User: The target is osmotically-inducible protein Y.

Target sequence: MADKTRNAAAAVANKTDRATDNVADSSTVRKGSAVVADSVITTKVKADIFKEPELKSMAIHVETEKGVVMLSGFVDSKADADKAVALAKSVEGVSNVKSAIKVK

Starting minibinder: QSLKERLDYNIDRQMRTIVKILTIAATGKLVPDNEPDEPDAGIIPPSPAAQILMLDRRFQRLDREQIELYLQLQ

Folding the sequences together gives this model.
Amino acid sequence: MADKTRNAAAAVANKTDRATDNVADSSTVRKGSAVVADSVITTKVKADIFKEPELKSMAIHVETEKGVVMLSGFVDSKADADKAVALAKSVEGVSNVKSAIKVK
Amino acid sequence: QSLKERLDYNIDRQMRTIVKILTIAATGKLVPDNEPDEPDAGIIPPSPAAQILMLDRRFQRLDREQIELYLQLQ
């Protein structure tokens, strides 16, 4: 079963958050090429979606280009779509969010 | 294996990939990638930035598969 892996993933995510809190001035996120930065943004947005029980099992696709997050896919309600947009807007480095999410 | 079990497994694989990407971004160091079901596991990339890009391709593939599984469940 993958339960131990999911628990380990959650524990590492918590340690990453705690390290950021404990070393507020340090560069905990390396700056790299624009492509690497966009990949990190996409990953943070998707991680936030997976943390939300009502969004986790939805089919939300996330792409990022030059700090602009593009959301697409399917959710059960407009409230779910709005939450996904809000989560994306809250991620550091995001300059704009465009949504093409469809409500089923 | 049922479609729901395949979807759950896909999400678990995405979460493990996400954790690796975020760990590399936070530490600036390569991470172990012992994933027997991932075709790109075991490749040792030349730099942390290269590892993020490799894992990003894995993540994008899994994300696309998630959408397909979700649509089949409908």

Advisor: All the structures and outcomes discussed here are predictions from a model, with no experimental test behind them.

User: What does D56H do in the binder's second helix?

Advisor: The variant ranks about level with the parent sequence. D56 hydrogen-bonds to the target's S39, whereas histidine rests against S39 and T42 without that bond. The binder shifts, its Q14 losing a hydrogen bond to target K46 and its Q74 gaining one to target K104. These changes may cancel out.

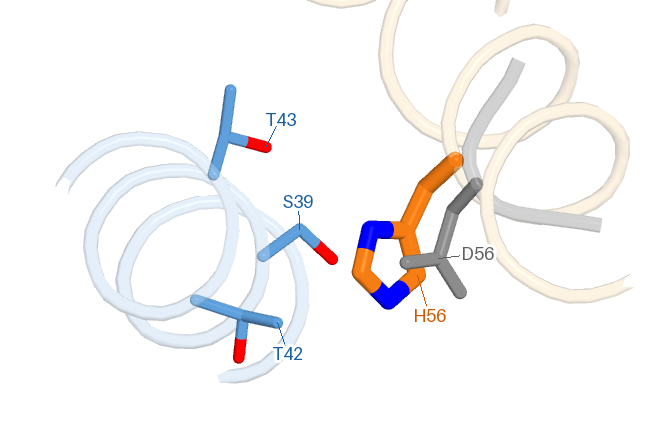
D56H near target S39, T42 and T43, with the old side chain gray, the new one orange and target residues blue. In every panel, a dashed line is a polar contact in that particular model; a bond that most other predictions lack is treated as absent in the text.

User: What about A25L, in the first helix?

Advisor: It ranks lower. The alanine only grazes target T28, V29, R30 and V40. Leucine finds no lasting contact and the binder moves, which suggests that the extra bulk does not fit there.

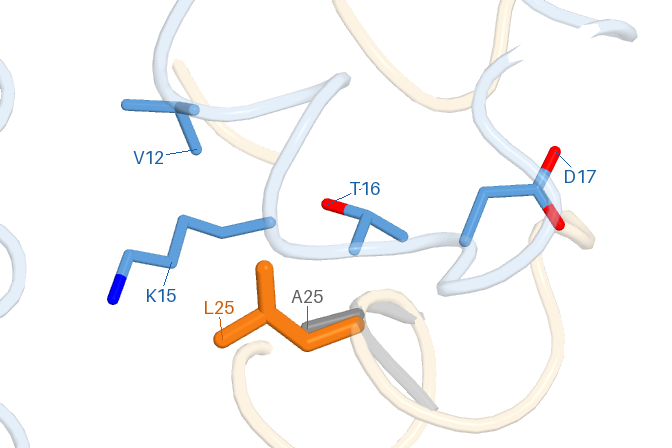
A25L near target V12, K15, T16 and D17, with the old binder superimposed on the new pose.

User: And Y70W, late in the second helix?

Advisor: The ranking is essentially unchanged. Tryptophan keeps tyrosine's contacts with target M58, A59 and F74, reaches K104 and hydrogen-bonds to the S57 backbone. Binder M15 also meets target K56, and binder Q74 bonds to K104. Either ring seems to serve, and the added contacts bring no clear benefit.

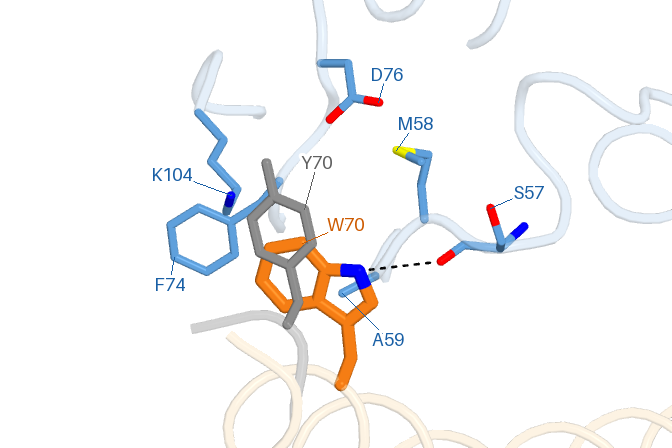
Y70W with target S57, M58, A59, F74, D76 and K104.

User: How does D56V compare?

Advisor: It ranks about the same as the parent sequence. Valine touches target S39 but cannot hydrogen-bond through its side chain. The binder shifts, and its Q14 loses the bond to target K46. Aspartate's charge and its bond to S39 appear dispensable.

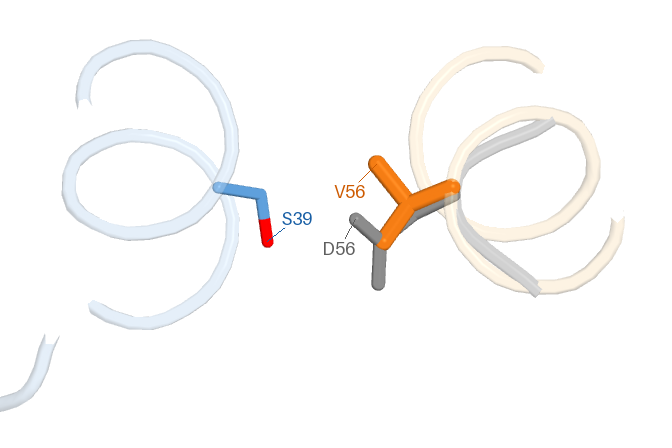
D56V beside target S39, with the old binder overlaid on the new pose.

User: What happens with I11G?

Advisor: This variant ranks far lower. I11, in the first helix, lies against target F50, K56 and S57, and glycine holds none of them. Hydrogen bonds also vanish from binder Q14 and Q66 to target K46, and from binder D56 to target S39. The isoleucine probably acts as a hydrophobic anchor, though glycine may also destabilize the helix.

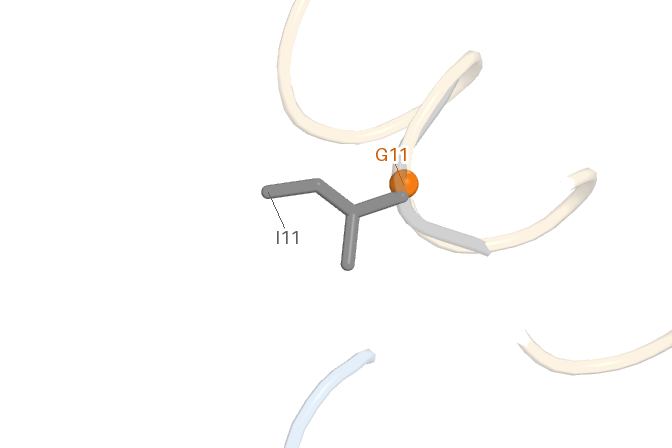
I11G, with the old binder superimposed on the new pose and no target residue near enough to draw.

User: What about L22Y, further along that helix?

Advisor: It ranks lower. Leucine sits against target T43 and K44. Tyrosine adds T16, A19, T20 and V40 and hydrogen-bonds to the V40 and K44 backbones. But the binder is displaced, and despite new contacts elsewhere, its I21 leaves target T43. The ring may fit only by disturbing the surrounding packing.

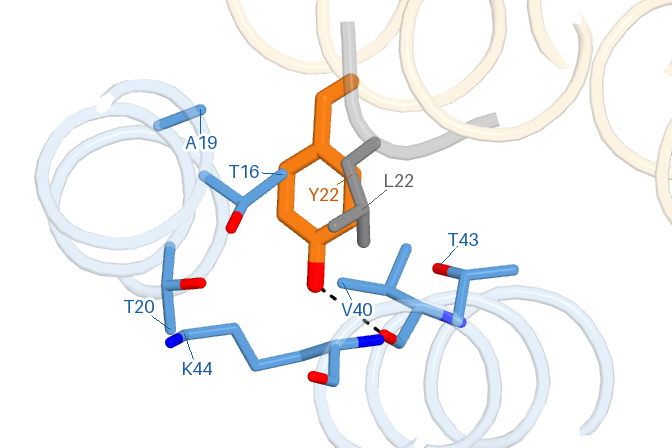
L22Y among target T16, A19, T20, V40, T43 and K44.

User: Does T27S make a difference?

Advisor: The ranking hardly moves. Threonine, in the first helix, merely brushes target T28, and serine has no persistent partner. A shift brings binder M15 to target A9 and V12, and binder L22 to target T16, without evident benefit.

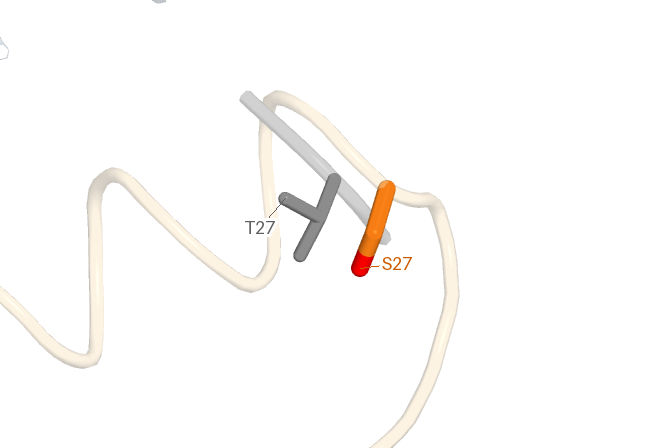
T27S, with no target residue close enough to show.

User: How does L22F fare?

Advisor: Lower than the parent sequence. Phenylalanine keeps target T43 and K44 and adds A47, while binder F59 gains target T43. The contacts alone do not explain the drop, but together with tyrosine it suggests that a rigid aromatic ring suits this site poorly.

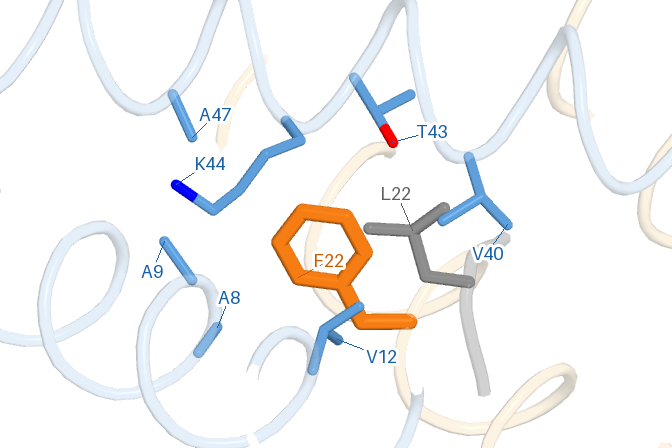
L22F with target A8, A9, V12, V40, T43, K44 and A47.

User: And F59W, in the second helix?

Advisor: The variant ranks lower. Phenylalanine leans on target K46, and tryptophan extends to T42 and T43 as well. As the binder moves, its I11 loses target K56, its I18 loses target A47, and its D56 no longer bonds to target S39. The larger ring may wedge the partners apart.

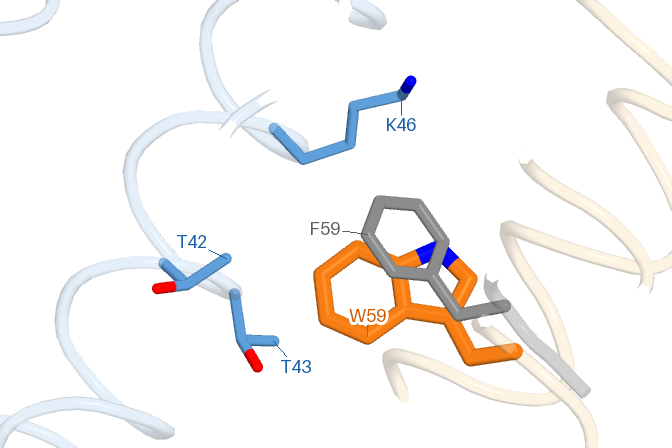
F59W beside target T42, T43 and K46.

User: What does F59L do?

Advisor: It ranks higher and becomes the parent sequence. Leucine still touches target K46, while the binder shifts and its Q66 loses a hydrogen bond to that lysine. No new contact accounts for the gain. Given the tryptophan result, a smaller hydrophobic side chain may let the helices settle more comfortably.

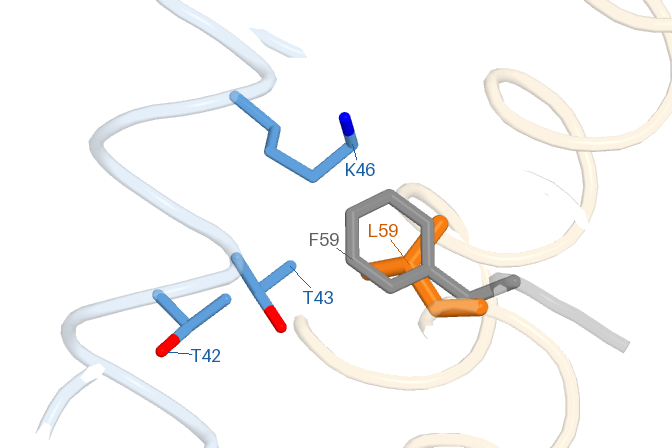
F59L beside target T42, T43 and K46.

User: What about L22R on that background?

Advisor: It ranks lower. Arginine gives up leucine's packing with target T43 and K44 and puts a positive charge near K44, which probably repels it. The binder shifts, its L53 leaving target V36 and its D56 leaving target S39. A new hydrogen bond from binder Y70 to target D76 does not compensate.

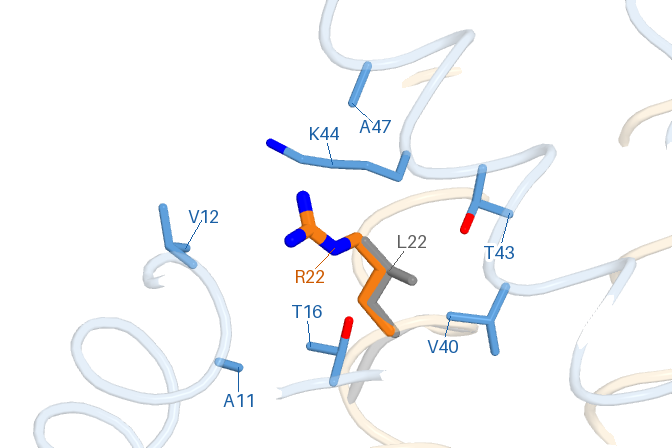
L22R with target A11, V12, T16, V40, T43, K44 and A47.

User: And L22M?

Advisor: This one ties, roughly, with the parent sequence. Methionine preserves the contacts with target T43 and K44, although the pose changes. Like leucine, it is uncharged, nonpolar and has no ring, which seems to be what this site accepts.

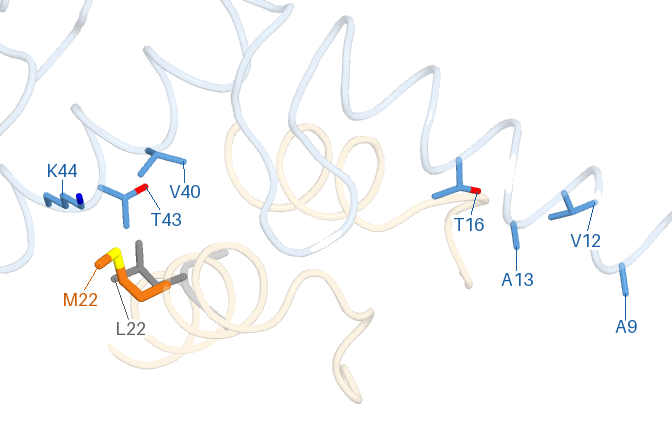
L22M with target A9, V12, A13, T16, V40, T43 and K44.

User: What does D56H do with F59L present?

Advisor: Here it ranks higher, so the parent sequence now carries D56H/F59L. After F59L, the aspartate touches target S39 without hydrogen-bonding to it. Histidine spans S39 and T42, while the binder shifts and its Y70 loses target F74. With no bond left to sacrifice, the wider contact may now be a net gain. The same mutation was neutral beside F59, so its value depends on its neighbor.

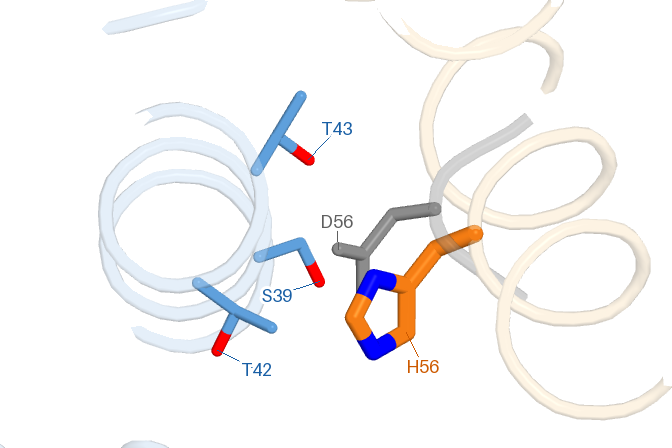
D56H near target S39, T42 and T43.

User: How about M15F, in the first helix?

Advisor: The variant ranks lower. Methionine nestles against target F50, whereas phenylalanine scarcely reaches it. Binder I11 trades target K56 for S57, and binder Y70 bonds to target D76. A flexible chain probably follows the face of F50 better than a second ring does.

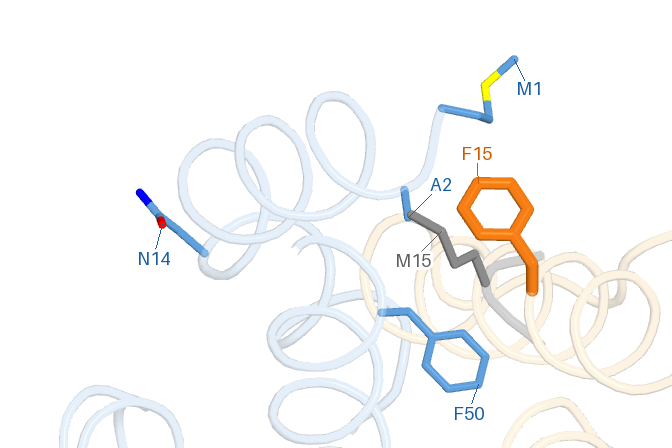
M15F with target M1, A2, N14 and F50.

User: What happens with L7A?

Advisor: There is no real change in rank. This first-helix leucine only skims target S57, and alanine makes no stable contact. Binder Y70 exchanges target K104 for F74 and a bond to D76, while binder Q66 loses its bond to the target's M58 backbone. L7 appears peripheral.

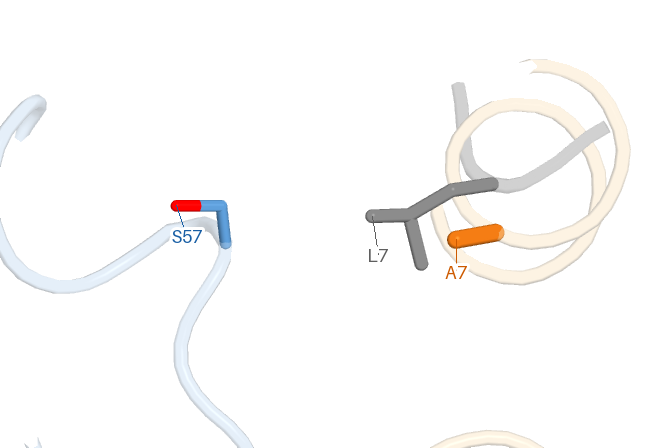
L7A near target S57.

User: And G28E, in the loop after the first helix?

Advisor: It ranks about the same. Glycine has no regular target partner, and glutamate reaches the target's T28. That contact at the edge of the interface seems to add little.

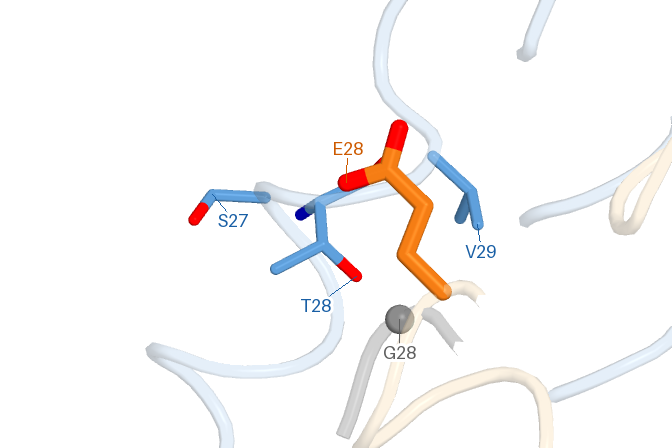
G28E near target S27, T28 and V29.

User: What about Q74N, at the binder's C-terminus?

Advisor: The variant stays level with the parent sequence. Both residues touch target K104, and asparagine adds a backbone hydrogen bond with it. Binder I11 gains target S57, and binder Y70 bonds to target D76. A bond between two chain ends may be too exposed and mobile to matter.

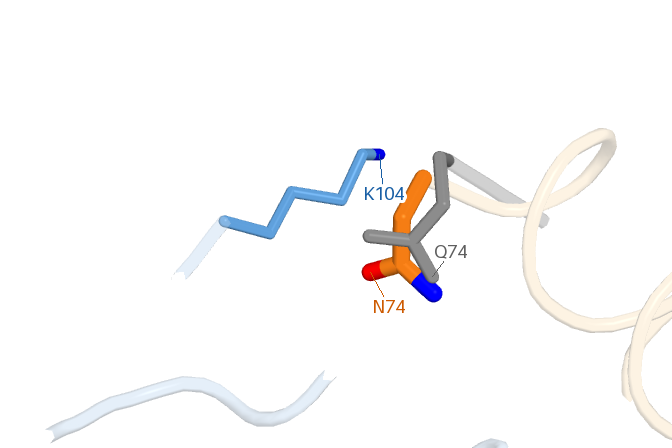
Q74N beside target K104.

User: How does L53R fare in the second helix?

Advisor: It ranks lower. Leucine covers target V35 and V36, but arginine retains only V36 and the binder shifts. A charged side chain is probably a poor partner for this nonpolar patch.

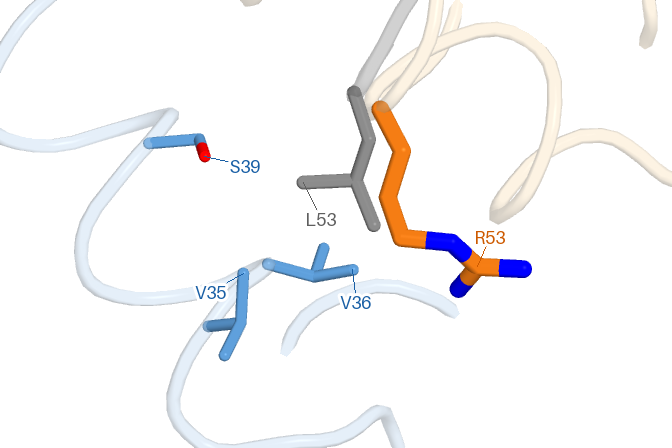
L53R with target V35, V36 and S39.

User: And D63S, in the same helix?

Advisor: This variant ranks far higher and becomes the parent sequence. Aspartate forms a salt bridge with target K46 and a hydrogen bond with H61, while serine hydrogen-bonds to both. Binder Q60 now meets target H61, and binder I67 and Y70 reach target F74, though Y70 leaves K104. A small neutral side chain may satisfy the same partners without the cost of burying a charge, letting the helix sit more snugly.

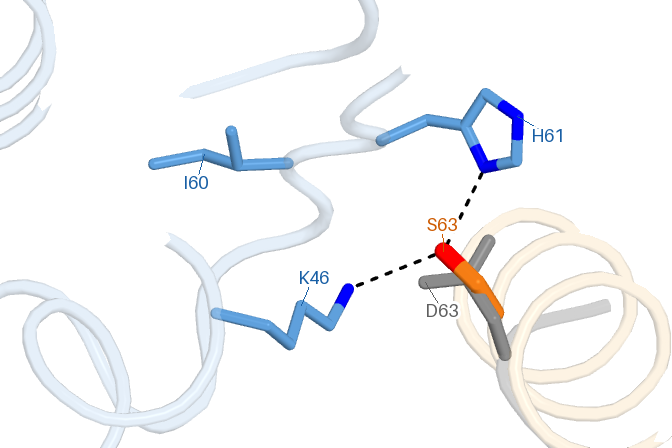
D63S with target K46, I60 and H61.

User: Which design is best overall, and what does this target want from a binder?

Advisor: The best is D56H/F59L/D63S, which ranks far higher than the starting design and has a confidently predicted interface.

Final sequence: QSLKERLDYNIDRQMRTIVKILTIAATGKLVPDNEPDEPDAGIIPPSPAAQILMLHRRLQRLSREQIELYLQLQ

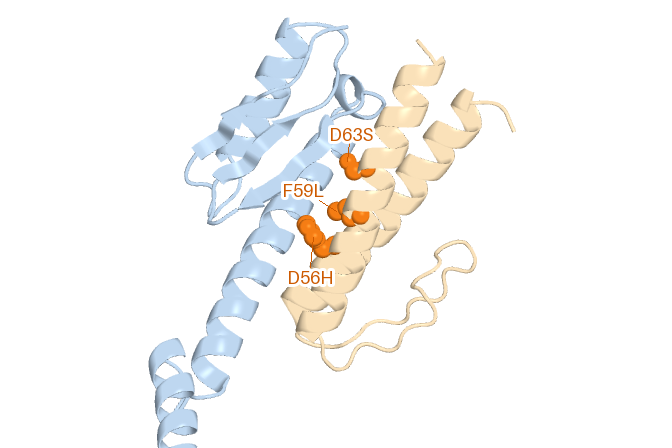
The final complex, with the target pale blue, the binder pale orange and the mutated side chains as orange spheres.

On the binder's first helix, the predictions favor nonpolar side chains: I11 and M15 against target F50 and K56, and leucine or methionine at 22 against target T43 and K44. Binder I18 and I21 also meet target T43, and binder Q14 bonds to target K46, though none of these was varied.

On the second helix, they favor leucine at 53 for target V35 and V36, leucine over an aromatic ring at 59 and, alongside it, histidine at 56 for target S39 and T42. Serine at 63, bonding to target K46 and H61, gives the largest improvement. Beyond it, binder I67, Y70 and L71 gather around target F74, with tryptophan tolerated at 70.

The predictions argue against glycine at binder position 11, arginine at 22 or 53, leucine at 25, and the aromatic replacements tried at 15, 22 and 59. The mutations at 7, 27, 28 and 74 matter little. Overall, they favor side chains that fit the central interface over ones that simply add contacts.